Scientist: The target is a gelsolin-like domain-containing protein from a Thorarchaeota archaeon, possibly a single domain of it: MATAYQMHDDGTTEEVKFEKSGLSDDGVYCIVDDSSKSIFLWKGRNADVRSKFVGARAASQIRSQHGNGYRVHPIDAGEEPSDFWDSFD

The starting design is a 71-residue minibinder: DEEDDLKEFLRFIIKVLKELIKQLIEEAKEAKEKGDYEKYKKLIKQIKEIKKEFEEMVKEIEKEEKEEEED

Here is the predicted structure of the unmutated complex.
Amino acid sequence: MATAYQMHDDGTTEEVKFEKSGLSDDGVYCIVDDSSKSIFLWKGRNADVRSKFVGARAASQIRSQHGNGYRVHPIDAGEEPSDFWDSFD
Amino acid sequence: DEEDDLKEFLRFIIKVLKELIKQLIEEAKEAKEKGDYEKYKKLIKQIKEIKKEFEEMVKEIEKEEKEEEED
């Protein structure tokens, strides 16, 4: 089960629909996959650096909230590993 | 390897922090040149807050690394 959050450059986060087509090249997203205990920090090609920092902060907070076992995986758009795509089942 | 994953995340945070601070400093210089001193002050405050947040993230990552080793 996975949850997607969009990062905004003003420091806010917004839960968004977890779909492959929902990832914008302008955005930064945290995808939290409980089955693999992974937090994918996906960064669009045109993502603003402020949004990247907001995403890193959010990923760190989510990792801390879930405790041991969760790993943050920073991902650049276009270089996604197969296990990231598997989270969209 | 858990330690490698945490080191990679920390490197990413440091890279993003450096880029963000550089961008904010440039924006602050532009605001000051335009006479927008409220924007200038807001940007300087943001830089200080971001540095504090980075320090907190590093502490949390180091704490969680130790807990994983105790497994």

Where do they meet?

Colleague: The binder's two helices lie against a target helix carrying V49, F53, A56 and the basic R50, R57 and R63. Binder helix 1 also reaches target strand residues, including L41, R71, V72 and P74. All structures and outcomes here come from computation, not from measurement.

Scientist: What does L24W+E27Y+E68Y do to the binder?

Colleague: In helix 1, L24 grazes target R50 and E27 forms a salt bridge with it, while E68 in helix 2 pairs with target R63. The variant is predicted to be very damaging, and no reliable complex emerges. Three bulky aromatics may be hard to accommodate, but their effects can't be separated. The start remains our reference, the best design so far.

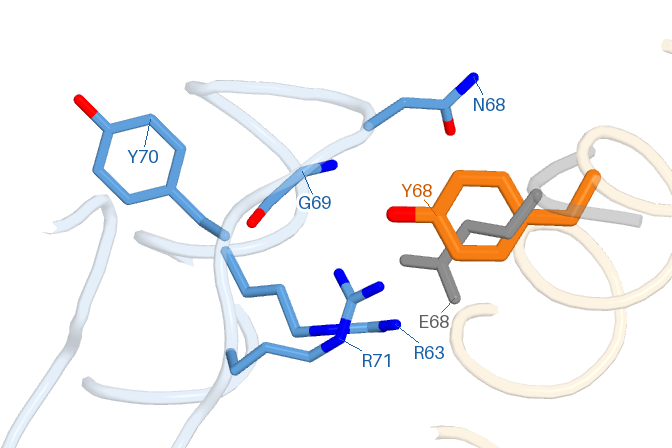
E68Y is overlaid on the earlier pose near target R63 and R71, with the old side chain gray, the new one orange and target residues blue. In every panel, a dashed line is a polar contact in that particular model; the text follows the consensus of the predictions, so the two can differ.

Scientist: How about E27R+M57G?

Colleague: E27 pairs with target R50, and M57 in helix 2 rests against target F53, R57 and S60. This is a large predicted loss, leaving the binder's placement uncertain. Arginine could repel target R50, while glycine removes a packing side chain and tends to loosen helices. Either could be responsible.

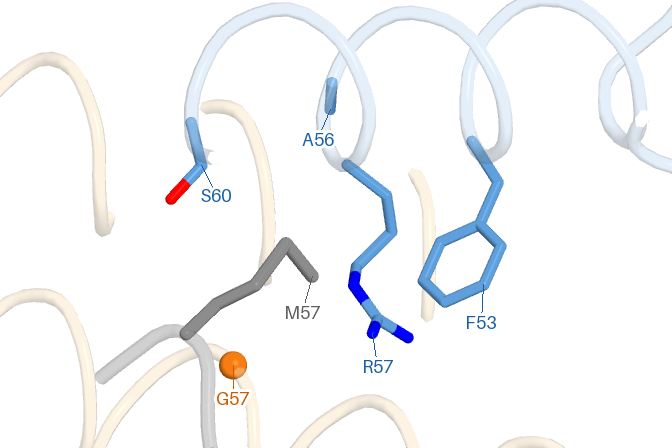
M57G is shown with target F53, A56, R57 and S60.

Scientist: And D1S+E2M+Q46E?

Colleague: D1, at the binder's tip, has no stable contact. E2 in helix 1 packs and pairs with target R71, and Q46 in helix 2 skims target R50. The variant comes out ahead in the prediction and becomes the reference. S1 brushes target R71, M2 lies against target G69 and R71, and E46 bridges to target R50. The new packing and charge pair may outweigh what disappears, including binder E68's salt bridge and binder E64's packing against target S64.

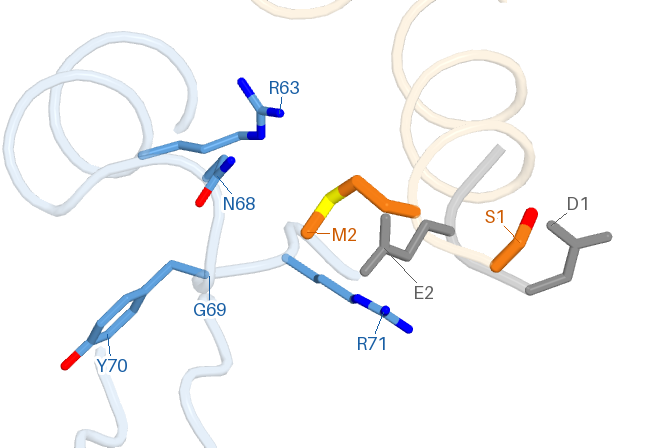
E2M and D1S appear near target G69, Y70 and R71.

Scientist: What happens with E53D+E65I?

Colleague: Both are in helix 2. E53 lies against target F53 and R57, forming a salt bridge with the arginine, while E65 has no lasting partner. Predicted binding is stronger, so both mutations carry forward. D53 keeps the same contacts, I65 stays off the target, and binder F9 loses its packing with target A59. The shorter acid may fit better, but the contacts don't explain the gain.

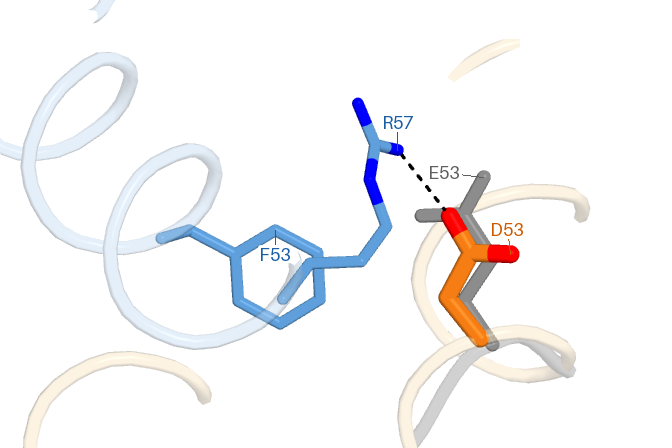
E53D is drawn beside target F53 and R57.

Scientist: What about M2Y+F12Y?

Colleague: M2 sits against target G69 and R71, and F12 in helix 1 against target L41, K43 and P74. The pair is predicted to be tolerated, leaving the reference unchanged. Both tyrosines keep those partners, Y2 adds a hydrogen bond to target R63, and binder D5 gains packing with target R71. Both sites seem to have room for tyrosine, though extra contacts need not bring a benefit.

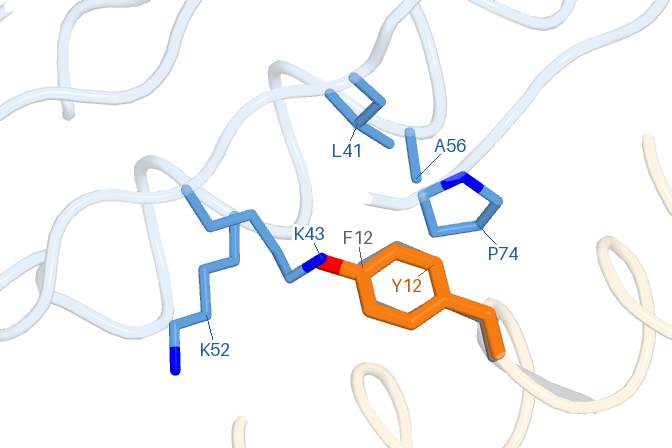
F12Y is shown among target L41, K43, K52, A56 and P74.

Scientist: How does F54L+E67K fare?

Colleague: These helix 2 residues make only glancing contact, F54 with target F53 and E67 with target N68. The variant comes out behind in the prediction. L54 no longer reaches the target consistently, while K67 still brushes N68. The lost ring may have supported nearby packing, or lysine may suit this basic surface poorly.

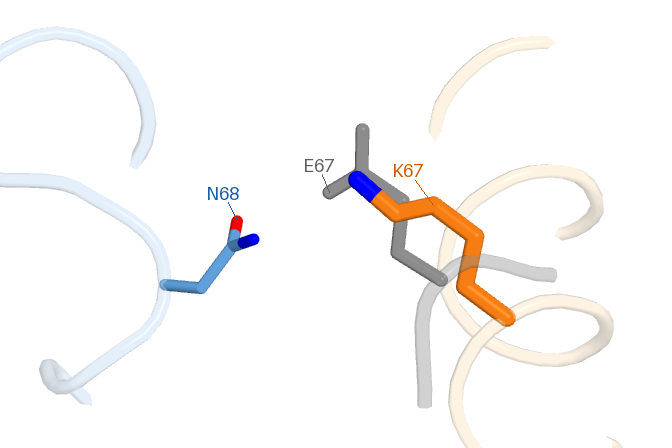
E67K appears beside target N68.

Scientist: And D5R+L43F+I50Q?

Colleague: D5 in helix 1 pairs with target R71. In helix 2, L43 grazes target R50 and I50 leans on target F53. The predicted loss is large, with no dependable bound arrangement. Plausible causes include putting a positive charge beside target R71 and a polar amide against target F53.

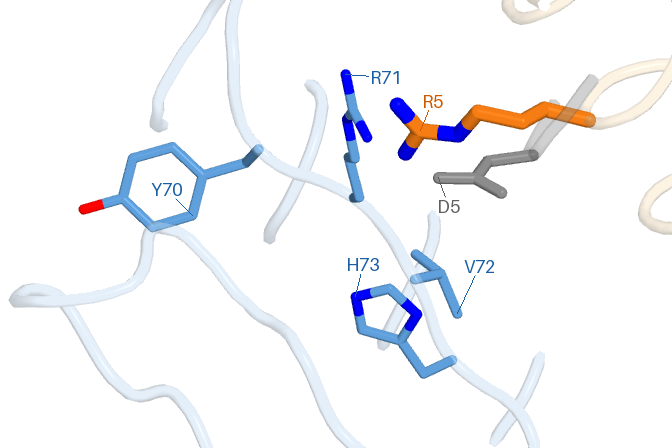
D5R is overlaid on the earlier pose near target Y70, R71, V72 and H73.

Scientist: What does F54Y+E60Y do?

Colleague: F54 lightly touches target F53, and E60, also in helix 2, skims target R63 and S64. Predicted binding is about the same, so the reference stands. Y54 keeps its light contact, and Y60 settles against target S64. Alongside the F54L variant, this is compatible with a preference for a ring at binder position 54, without proving it.

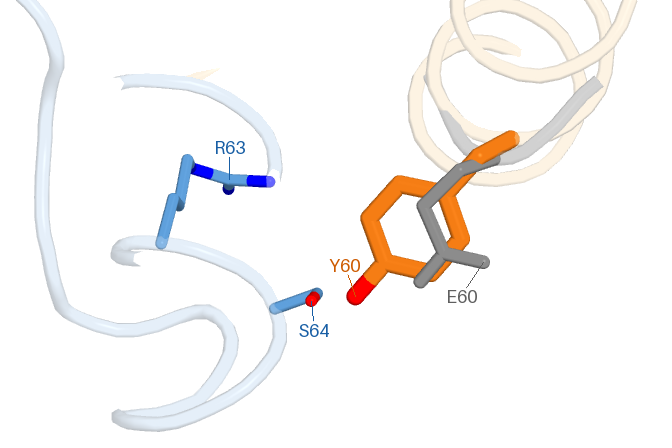
E60Y is drawn with target R63 and S64.

Scientist: How about D5Q+F9Y+M57S?

Colleague: D5 pairs with target R71, F9 in helix 1 nestles among target A56, S60 and V72, and M57 covers target F53, R57 and S60. Predicted binding is much weaker. Q5 only grazes R71, and S57 loses steady contact. Y9 keeps V72 but now hydrogen-bonds to the target backbone at A56 and S60. Binder M2 and D53 also lose some packing. The new hydrogen bonds probably can't repay the lost nonpolar contact and salt bridge.

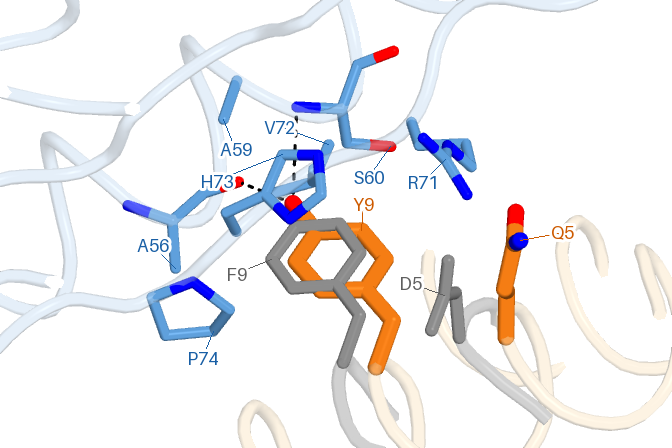
F9Y and D5Q are shown near target A56, S60, R71 and V72.

Scientist: And E60N+E64D+E70A?

Colleague: Along helix 2, E60 skims target R63 and S64, E64 pairs with target R63, and E70 has no regular partner. The prediction is essentially level, and nothing is kept. N60 brushes target S64, D64 preserves the salt bridge, and A70 stays clear. Either acid apparently reaches target R63.

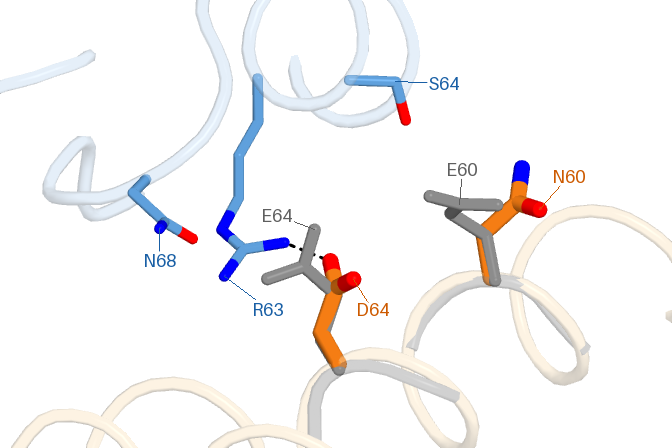
E64D and E60N appear with target R63, S64 and N68.

Scientist: What comes of L17F+E27Q+E46A?

Colleague: L17 in helix 1 just reaches target F53, while E27 and E46 both pair with target R50. This is predicted to be tolerated, without displacing the reference. Both salt bridges vanish, but binder F17 and F54 now press against target F53. Better aromatic packing may offset the lost charge pairs, or those pairs may contribute little.

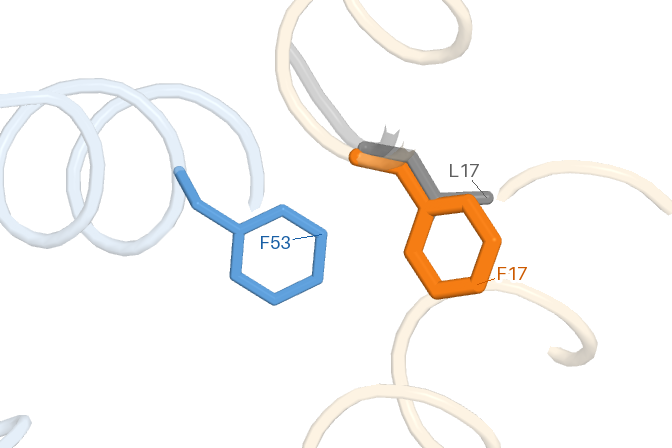
L17F is shown beside target F53.

Scientist: What about F12L+E19Y?

Colleague: F12 spans target L41, K43 and P74, and E19, further along helix 1, grazes target V49. The variant falls far behind in the prediction. L12 retains only P74, and although Y19 rests on V49, binder M2 loses target G69. Leucine is probably too small to cover the strand surface as a ring does, though the mutation isn't isolated.

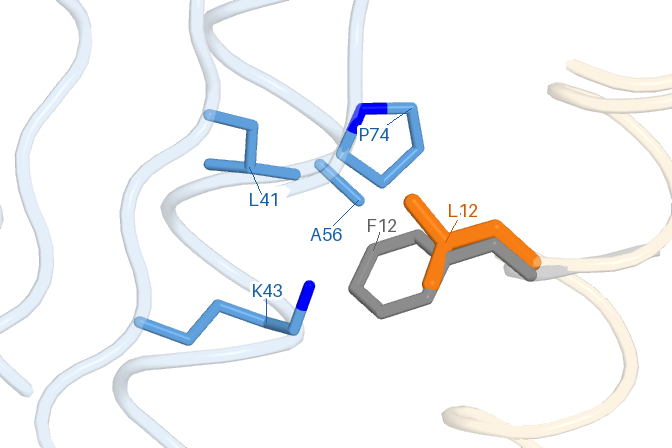
F12L is drawn among target L41, K43, A56 and P74.

Scientist: And Y37M+I61L?

Colleague: In helix 2, Y37 makes no persistent target contact and I61 only brushes target R63. The change is predicted to be neutral, and the reference holds. Neither new residue engages the target steadily, suggesting that these positions are peripheral.

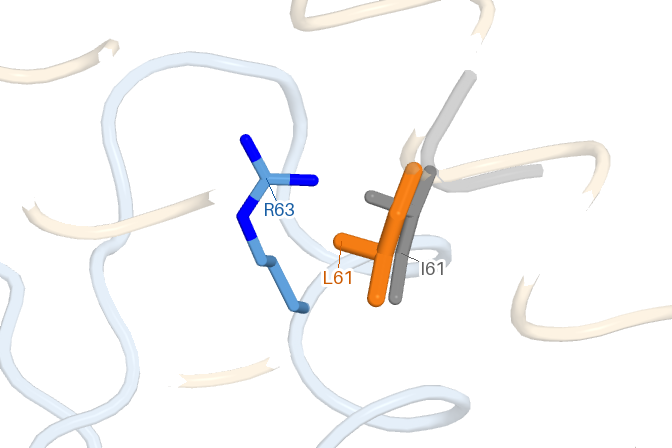
I61L appears near target R63.

Scientist: How does M2L+L6V+L24W do?

Colleague: In helix 1, M2 lies against target G69 and R71, L6 rests on target R63, and L24 skims target R50. The combination is predicted to be strongly damaging. L2 loses G69, and V6 hardly reaches R63. W24 packs against R50, but binder E27 loses its salt bridge there. Shorter side chains may loosen the start of the helix, and tryptophan may crowd its neighbors.

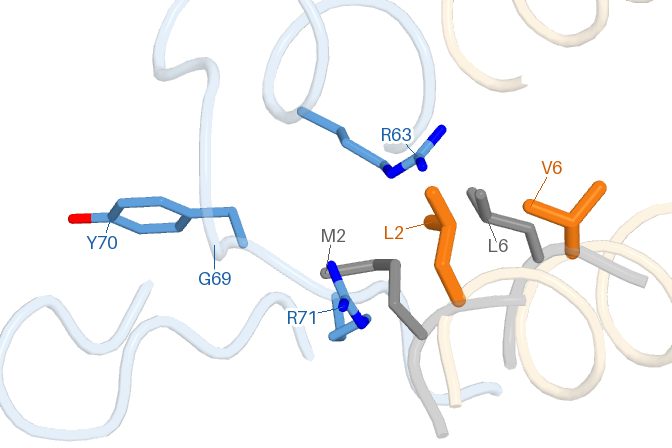
M2L and L6V are shown with target R63, G69, Y70 and R71.

Scientist: What happens with F12Y+L17F+E64D?

Colleague: F12 covers target L41, K43 and P74, L17 grazes target F53, and E64 pairs with target R63. The result is a predicted gain, and this becomes the reference. Y12 and D64 keep those contacts, while F17 packs against F53. Binder D5 and F9 add packing with target R71 and A59, respectively. Each mutation also occurs in a neutral variant, so one reading is that F17 helps when the salt bridges to target R50 remain.

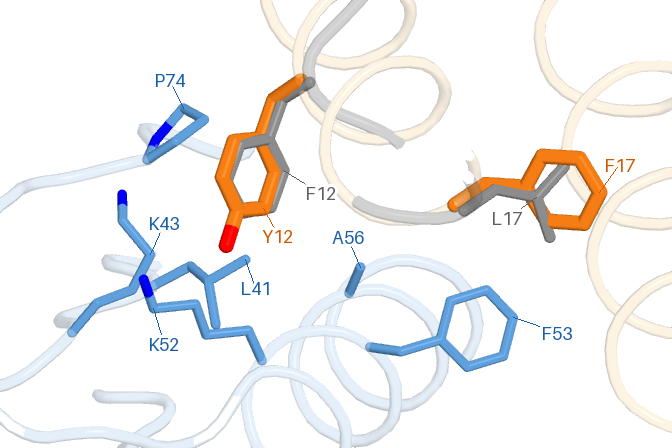
F12Y and L17F are drawn near target L41, K43, F53 and P74.

Scientist: And S1Y+F9I?

Colleague: S1 brushes target R71, and F9 fits among target A56, A59, S60 and V72. Predicted binding is far weaker. Y1 still only grazes R71, and I9 keeps just V72. Binder M2 also loses target G69, and binder Y12 loses target P74. Branched isoleucine likely can't fill the ring's space, which may shift the helix.

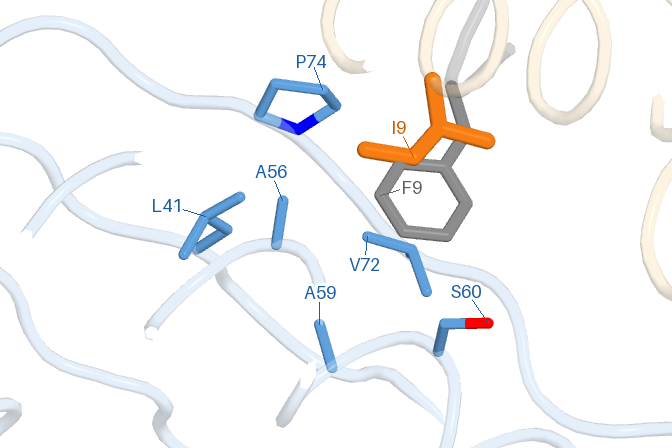
F9I is shown among target A56, A59, S60 and V72.

Scientist: Which design is best overall?

Colleague: The one carrying D1S+E2M+F12Y+L17F+Q46E+E53D+E64D+E65I, which comes out far ahead of the start in the prediction and has a confidently modelled interface. Its sequence is: SMEDDLKEFLRYIIKVFKELIKQLIEEAKEAKEKGDYEKYKKLIKEIKEIKKDFEEMVKEIEKDIKEEEED

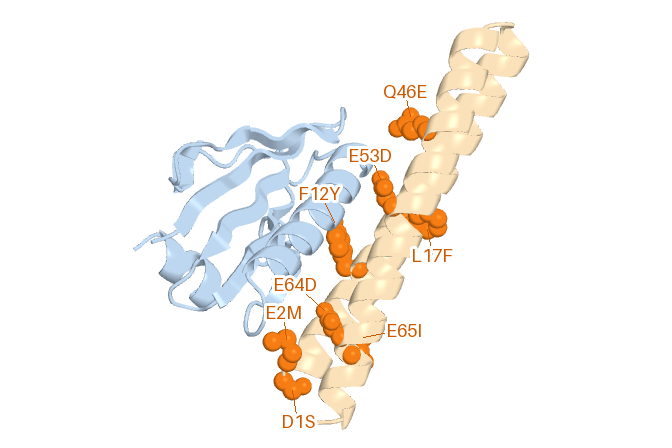
The final complex shows the target in pale blue and the binder in pale orange, with side chains that differ from the start as orange spheres.

Scientist: So what does this target want from a binder?

Colleague: The predictions favor a nonpolar center bordered by acids, though every variant combines mutations, so individual preferences are inferred. On binder helix 1, they favor phenylalanine at 9 against target A56 and V72, and phenylalanine or tyrosine at 12 across the strands. Binder V16, F17, L20, I50 and M57 surround target F53, while binder M2 and L6 extend the packing to target G69, R71 and R63.

Around that center, binder acids meet target arginines: D5 with R71, E27 and E46 with R50, D53 with R57, and D64 with R63. Aspartate is long enough at binder positions 53 and 64, and the pairs with target R50 appear dispensable when F17 is introduced alongside.

The predictions disfavor variants that put arginine opposite target arginines, replace binder F9 with tyrosine or isoleucine, shrink binder positions 6, 12 or 57, make position 50 polar, or put tryptophan at 24. They are more forgiving at peripheral binder positions such as 37, 60, 61 and 70.